Mutating a helical minibinder against a Microbulbifer protein

A binder for this site has to cover greasy side chains on strands and loops while accommodating the acidic and basic groups scattered among them. The target is a DUF6795 domain-containing protein from Microbulbifer, and the binder is a 64-residue minibinder that meets it mainly with two helices.

Target sequence: MSNLNPLKACTFSEMQISLFFDGKPATGAKITRTIEWRKEHIDEFTADGNGQVTLPAEFENYYLKFFPMEFVSAQFLTVQYEGKEYEIWNYAKRNTELNSEMDGEPLKLSCELTSESITTRAFGSILGTRCTLPQES

Starting binder: MTKEELIFDLLDTFFENKKRLWRMLKYQEKQMRKNGNYDPKDPEKFVKDFREELERLLEEIKKL

Computed backbone of the complex, before any changes:
């Protein structure tokens, strides 16, 4: 049997995140990113002096795309700031394309840690977030 | 990759995907109940979709 050609799947799109606590930059906040596709991937990032951080896009081989099964990459972002933990993002990415989490739009997010989390179905899968969404702001 | 290895990898990936989706759904359910937007049809749709996708996958496996 000839091998199927491997194709890359985007398991997490690049995110440019601005973190705030009570309206002030959450300087030095740590973000733990967990991506679950085939296995668990965990990494950490630190927000700069302006509360800003870029989480790079992640790709994996996906030679199974030609079969009738769903692609699923589970995404979790948790922020540790001043001894407390805040979940800012949980989403199941069901599309292999870059930026599919926001219907093709670049993910530039502003997240106030003191805000309540919301849940919405507006993006094809249930999204839980504390971040302001660009199309709804 | 042999046909047998491909079949096993397809089934393994399918069930792992469905386990992740179920765990994610249960995780989000707590937040939805707090927000007042929990929908009991979410797990019903999950089971319906799971059954339908498994049936389609098995039909493709028969062709191998």
């Amino acid at each position: 049997m000839s091998n199927l050609n491997p194709l890359k799947a985007c398991t997490f799109s690049e995110m440019q995140i601005s973190l705030f606590f009570d309206g002030k930059p959450a300087t030095g906040a740590k973000i733990t990113r967990t991506i679950e596709w085939r296995k668990e991937h965990i990494d950490e990032f630190t927000a700069d002096g302006n509360g800003q951080v870029t989480l790079p896009a992640e790709f994996e081989n996906y030679y199974l795309k030609f079969f009738p099964m769903e692609f699923v990459s589970a995404q979790f972002l948790t922020v540790q700031y001043e001894g407390k933990e805040y979940e800012i993002w949980n989403y199941a990415k069901r599309n292999t394309e870059l930026n599919s989490e926001m219907d093709g739009e670049p993910l530039k997010l502003s997240c106030e840690l003191t805000s309540e989390s919301i849940t919405t179905r507006a993006f094809g899968s249930i999204l839980g977030t504390r971040c302001t969404l660009p199309q709804e702001s | 990759m042999t046909k047998e290895e491909l079949i096993f990898d397809l089934l393994d990936t399918f069930f792992e995907n469905k386990k992740r989706l179920w765990r994610m759904l249960k995780y989000q359910e707590k937040q939805m109940r707090k927000n007042g937007n929990y929908d009991p049809k979410d797990p019903e749709k999950f089971v319906k979709d799971f059954r339908e996708e498994l049936e389609r996958l098995l039909e493709e496996i028969k062709k191998l």

All structures and outcomes here are computed predictions, not measurements. Each mutant is built from and compared with the reference, the best design up to that point. Mutated residues always belong to the binder.

True or false: Gln31Tyr, which replaces a first-helix residue resting on target Thr119, strengthens predicted binding? False; it is essentially unchanged, and Gln31 stays. The tyrosine lies against target Ser117 instead, and binder Leu10 loses touch with target Leu64. The ring seems merely to trade one contact for another.

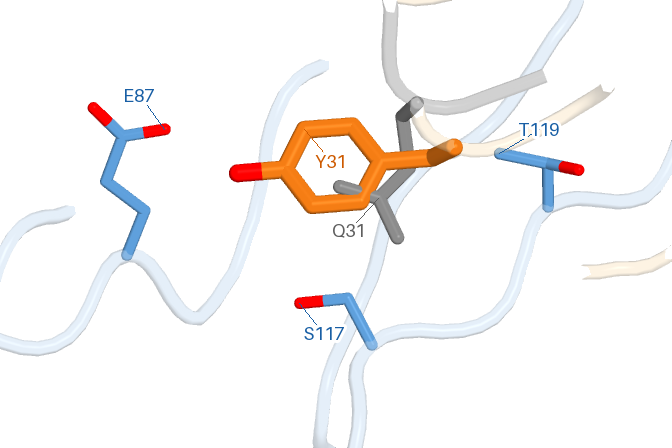
Gln31Tyr near target Glu87, Ser117 and Thr119, with the old side chain gray, the new one orange and target residues blue. Only one of the repeated predictions is pictured each time, with dashes for its possible hydrogen bonds; the text follows the consensus of the predictions, so the two can differ.

Asp9, in the first helix, forms a salt bridge with target Arg38 and a hydrogen bond with Tyr63. True or false: Asp9Glu would outperform the reference? True, by a large predicted margin, and it becomes the reference. Glu9 gives up both polar links and leans on target Leu64. Binder Leu6 leaves target Phe67, but binder Asn17 gains target Phe71, and binder Arg20 and Gln28 bond to the target backbone at Val72 and Asn90. The extra methylene may let the whole helix settle more favorably.

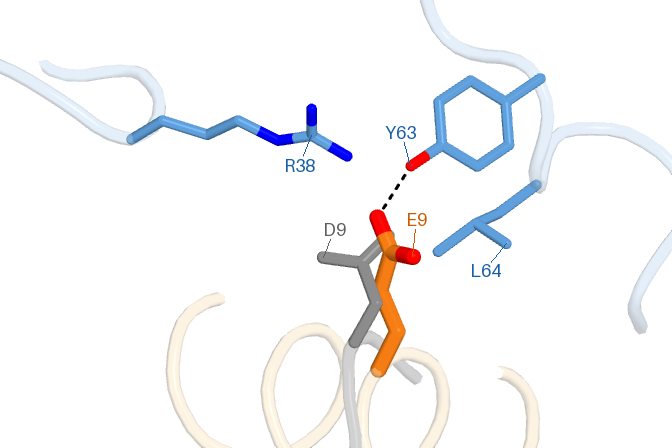
Asp9Glu with target Arg38, Tyr63 and Leu64.

Does Arg56Tyr, at a second-helix position lying against target Pro68, hurt or help? It hurts predicted binding badly, so Arg56 is kept. The mutant has no reliable docked position. A rigid ring may fit beside this loop less easily than a flexible arginine.

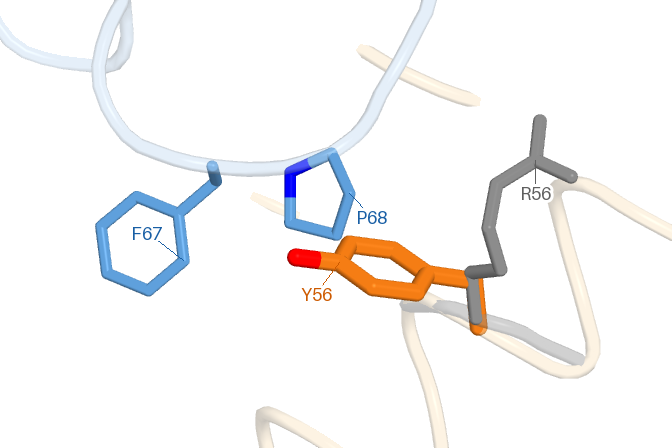
Arg56Tyr overlaid on the reference pose, with target Phe67 and Pro68.

Glu53, in the second helix, sits near the like charge of target Glu70. Would ordering Glu53Lys give a better binder? No, a much worse one by prediction, and it is dropped. No convincing complex emerges, although the swap should remove a repulsion. The contacts do not explain this.

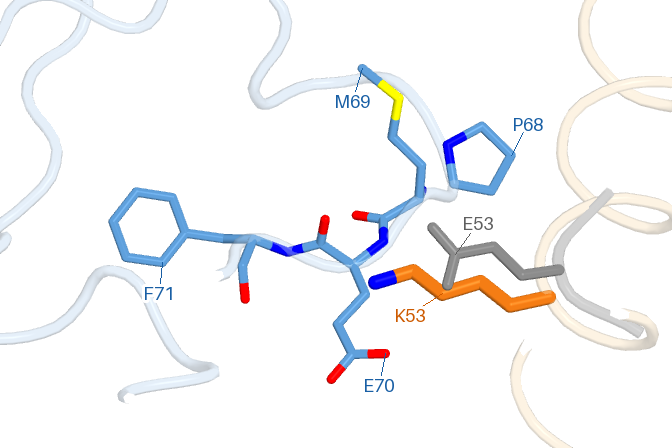
Glu53Lys placed on the reference pose, with target Pro68, Met69, Glu70 and Phe71.

Leu21, midway along the first helix, touches target Val72 and Arg94. Should Leu21Glu go into affinity maturation? No; it is predicted to undermine binding severely, and the docking becomes uncertain. Glutamate might pair with Arg94, but it probably covers Val72 poorly and brings negative charge close to target Glu70.

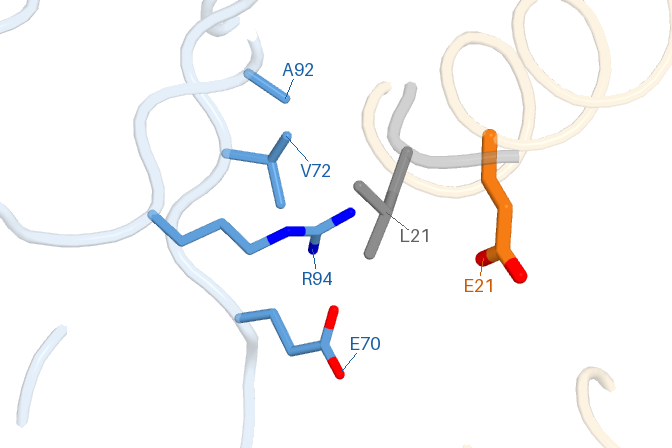
Leu21Glu with target Glu70, Val72, Ala92 and Arg94.

What consequence does Leu21Arg, replacing the same leucine against Val72 and Arg94, have? Predicted binding becomes stronger, and this mutant is the new reference. Arg21 retains both contacts and adds a salt bridge to target Glu70, while binder Asn17 gains a hydrogen bond to the target's Val72 backbone. Its long stem plausibly does the leucine's job, and the new charge pair appears to outweigh the repulsion from Arg94.

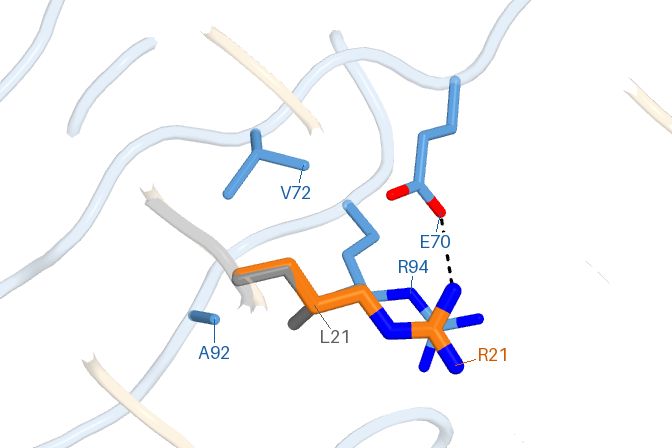
Leu21Arg with target Glu70, Val72, Ala92 and Arg94.

Arg20, in the first helix, bonds to the backbone of target Glu36 and Val72 and lies along both residues and Trp37. True or false: Arg20His strengthens binding? False; predicted binding gets much weaker, so Arg20 remains. Histidine bonds to Glu36 and the backbone of target Arg38 but loses Trp37 and Val72, and binder Asn17 shifts from target Phe71 and Val72 toward Trp37. Histidine is probably too short to bridge the two stretches of target chain.

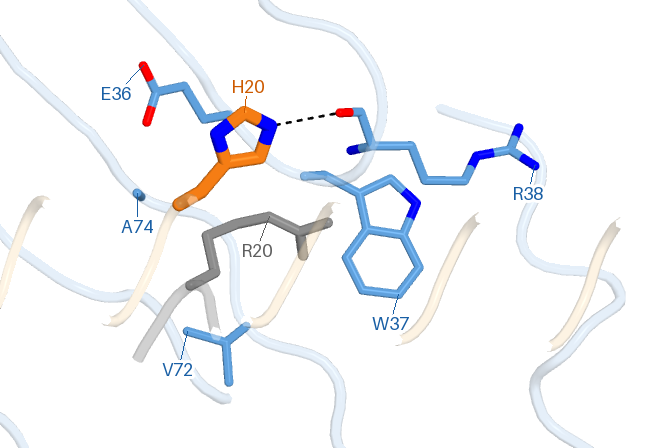
Arg20His with target Glu36, Trp37, Arg38, Val72 and Ala74.

Asn35 ends the first helix with a hydrogen bond to the backbone of target Ser117. True or false: Asn35Gln would outperform the reference? False, the two are predicted to tie, and Asn35 stays. Glutamine keeps that bond, adds others to target Thr119 and touches Ile118, while binder Asn37 gains a bond to target Arg121. Extra hydrogen bonds at an edge may be worth little more than those to water that they replace.

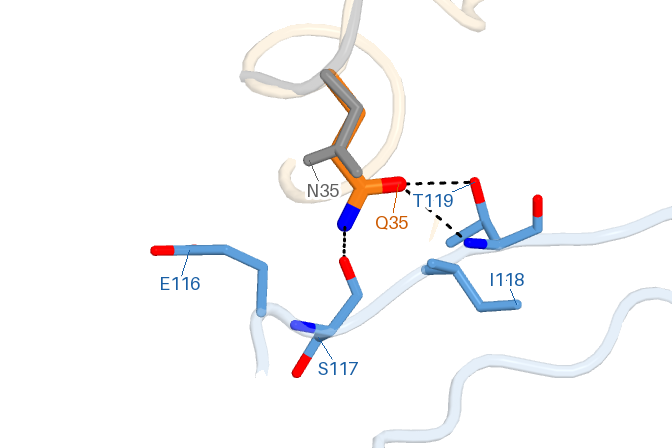
Asn35Gln with target Glu116, Ser117, Ile118 and Thr119.

Does Thr13Glu, at a first-helix position nestled against target Leu64 and Met69, hurt or help? It hurts greatly in the prediction and is discarded. The binder no longer docks in a dependable way, probably because a longer, charged side chain is costly to bury against these nonpolar residues.

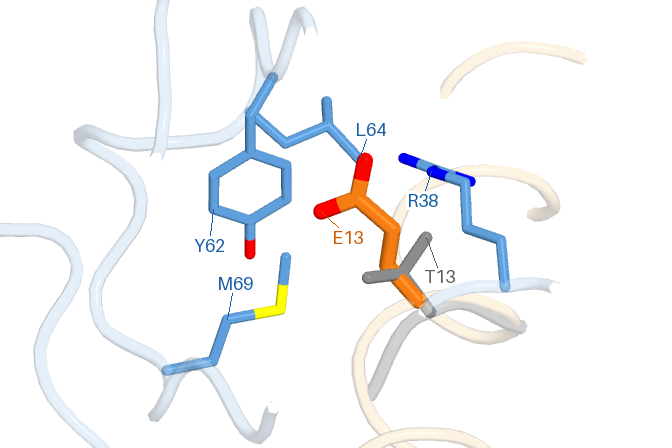
Thr13Glu overlaid on the reference pose, with target Arg38, Tyr62, Leu64 and Met69.

Asn37, in the loop between the helices, bonds to the backbone of target Thr119 and, through its own backbone, to Arg121. Would ordering Asn37Asp give a better binder? No, a predicted equivalent, so the reference stands. Aspartate bonds to Thr119 and adds a salt bridge with Arg121, while binder Arg20 loses its bond to the target's Glu36 backbone. Gain and loss may cancel.

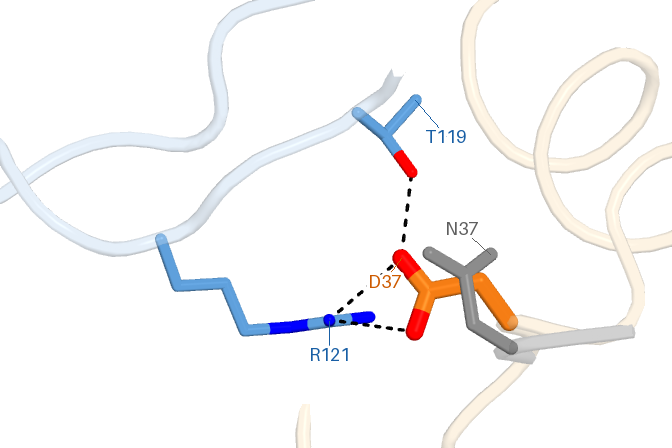
Asn37Asp with target Thr119 and Arg121.

Asp42, in the second helix, pairs with target Arg121 and touches Ile126. Should Asp42Arg go into affinity maturation? No; it looks very damaging to predicted binding, leaving no trustworthy pose. The likely cause is that a salt bridge becomes a repulsion between arginines.

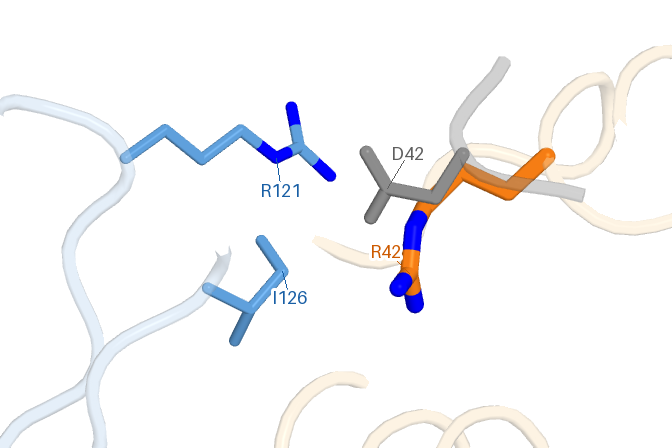
Asp42Arg with target Arg121 and Ile126.

What follows from Arg21Gln, which replaces the residue pairing with target Glu70 and touching Val72 and Arg94? Predicted binding becomes far weaker, and Arg21 is retained. The mutant finds no well-defined placement. Like glutamate before it, glutamine offers neither leucine's greasy surface nor arginine's positive charge, which suggests that the position needs at least one of them.

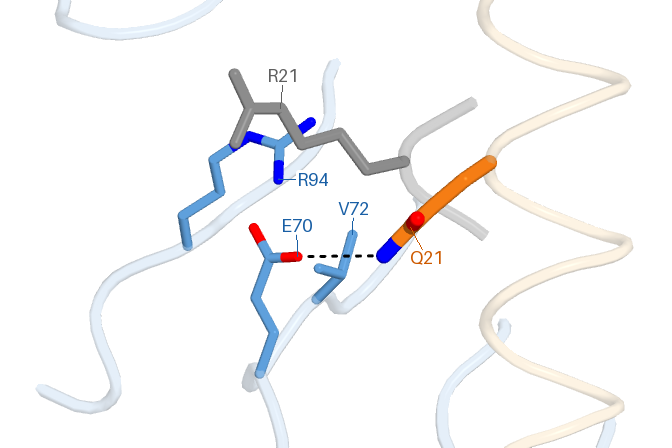
Arg21Gln with target Glu70, Val72 and Arg94.

True or false: Glu60Trp, replacing a residue that meets target Pro68 near the end of the second helix, strengthens binding? False; predicted binding drops sharply, and Glu60 stays. Tryptophan touches both Pro68 and Phe67 of the target, but binder Leu10 loses target Leu64, and binder Asn17 loses target Phe71 and the Glu70 backbone. The bulky ring may lever the first helix out of place.

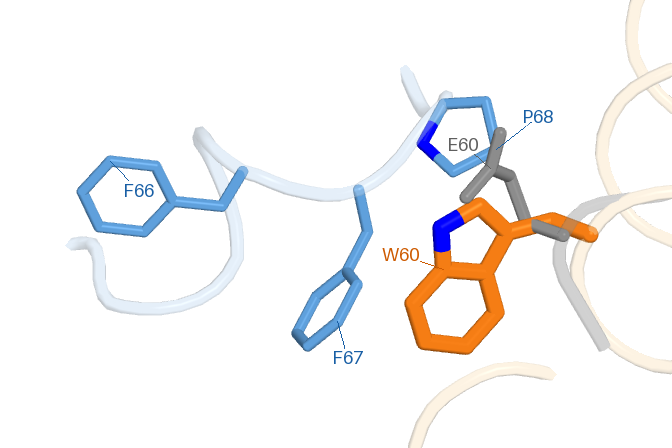
Glu60Trp with the previous binder overlaid on the new pose, near target Phe66, Phe67 and Pro68.

True or false: Asn35Arg, replacing the amide that bonds to the target's Ser117 backbone, would outperform the reference? False, it is predicted to fall far short and is set aside. Arginine only grazes target Ser117 and Thr119, and binder Lys18, Met24 and Gln28 lose contacts with target Glu70 or Asn90. Since asparagine and glutamine both serve, the position appears to prefer a neutral amide that can bond to the backbone.

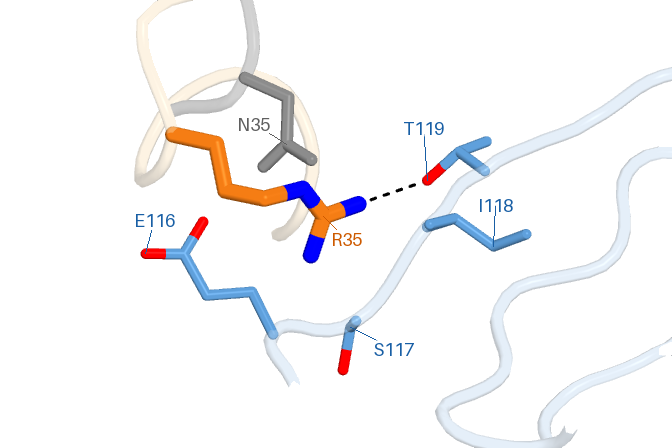
Asn35Arg with target Glu116, Ser117, Ile118 and Thr119.

Lys18, in the first helix, lies against target Glu70 and forms a salt bridge with it. Does Lys18Asn hurt or help? It hurts predicted binding heavily, so Lys18 stays. The mutant's placement is unreliable. Short, neutral asparagine presumably cannot hold Glu70, and binder Arg21 alone seems not to suffice.

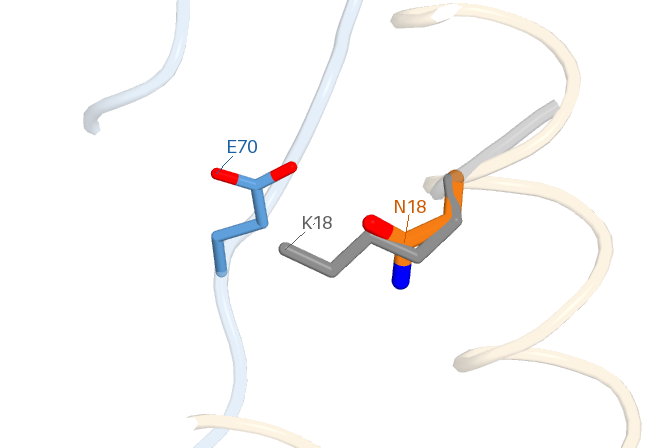
Lys18Asn placed on the reference pose, with target Glu70.

Leu25, in the first helix, only brushes target Ile126. Would ordering Leu25Lys give a better binder? No, a far worse one is predicted, and Leu25 is kept. Lysine makes no lasting target contact. Among other shifts, binder Arg21 moves from target Arg94 toward Glu70, and binder Met24 loses target Asn90. The leucine's slight contact hardly explains the drop; it may instead support the binder's own fold.

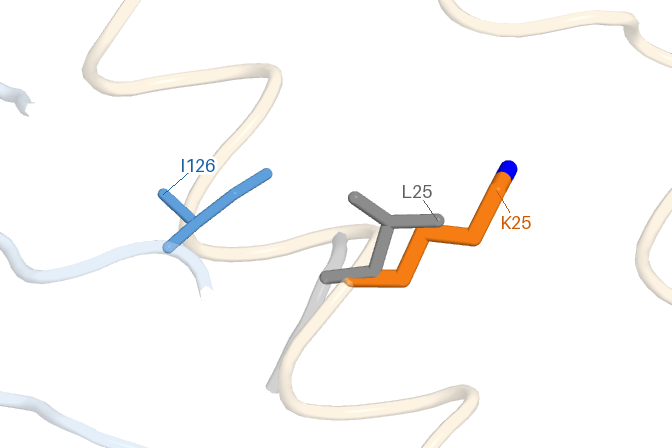
Leu25Lys with target Ile126.

Met1, at the binder's tip, rests on target Tyr63. Should Met1Ile go into affinity maturation? It is optional; predicted binding seems unaffected, and the reference keeps Met1. Isoleucine only skims Tyr63, and binder Arg20 loses its bond to the target's Glu36 backbone. The terminal contact probably contributes little.

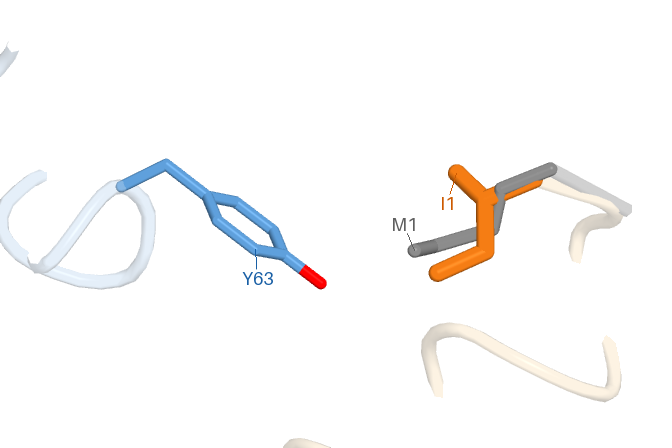
Met1Ile with target Tyr63.

Met24, in the first helix, fits among target Ala74, Phe76, Asn90, Tyr91 and Ala92. What consequence does Met24Phe have? Predicted binding becomes much weaker, and the mutation is dropped. No credible docking remains. Both residues are hydrophobic, so shape is the likely issue: methionine can bend into a hollow that a rigid ring cannot.

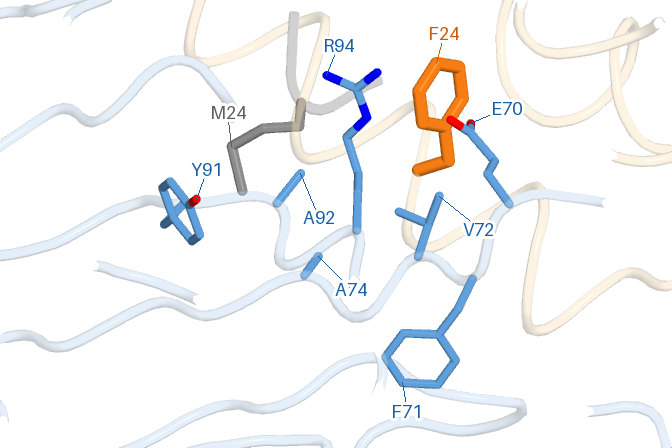
Met24Phe overlaid on the reference pose, with target residues including Val72, Ala74, Tyr91 and Ala92.

True or false: Glu60Ala, trimming the side chain that meets target Pro68, strengthens binding? False; predicted binding is essentially unchanged, and the reference stands. Alanine still touches Pro68, and binder Asn35 picks up target Ile118. Taken with the tryptophan result, this suggests that the position needs no charge but has little room for bulk.

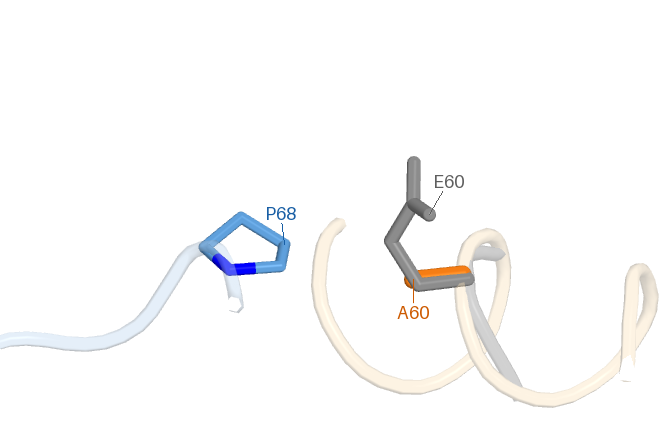
Glu60Ala with target Pro68.

The best design overall carries Asp9Glu and Leu21Arg. It is predicted to bind far better than the starting binder, with a confidently modelled interface.

Final binder: MTKEELIFELLDTFFENKKRRWRMLKYQEKQMRKNGNYDPKDPEKFVKDFREELERLLEEIKKL

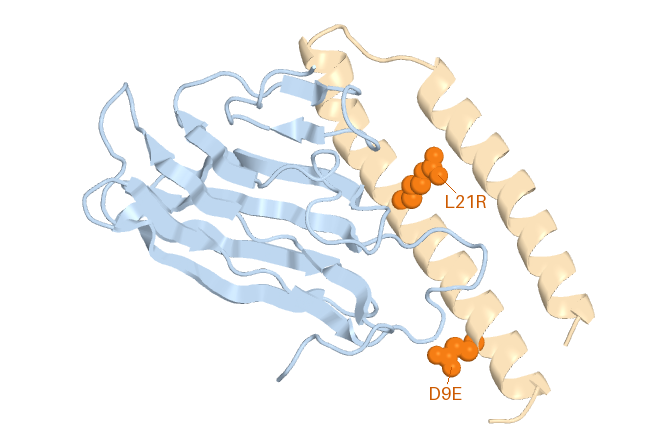
The final complex, with the target pale blue, the binder pale orange and the side chains that differ from the start as orange spheres.

The predictions favor a binder whose first helix carries most of the interface. At one end, binder Leu10, Thr13 and Phe14 cover the patch formed by target Leu64, Phe67 and Met69, with glutamate preferred to aspartate at position 9. In the middle, binder Asn17 and the long Arg20 bond to the target backbone, Lys18 and Arg21 pair with target Glu70, and flexible Met24 fills the hollow by target Ala74 and Tyr91. Beyond them, binder Tyr27 and Gln28 bond to target Glu87 and Asn90, position 35 suits a neutral amide, and position 42 favors an acid facing target Arg121.

Binder positions 1, 31 and 37 tolerate the mutations tried, as does 60 with alanine, but without predicted gain. The predictions advise against an acid at 13, glutamate or glutamine at 21, shorter side chains at 18 and 20, aromatic rings at 24, 56 and 60, and positive charge at 25, 35, 42 and 53.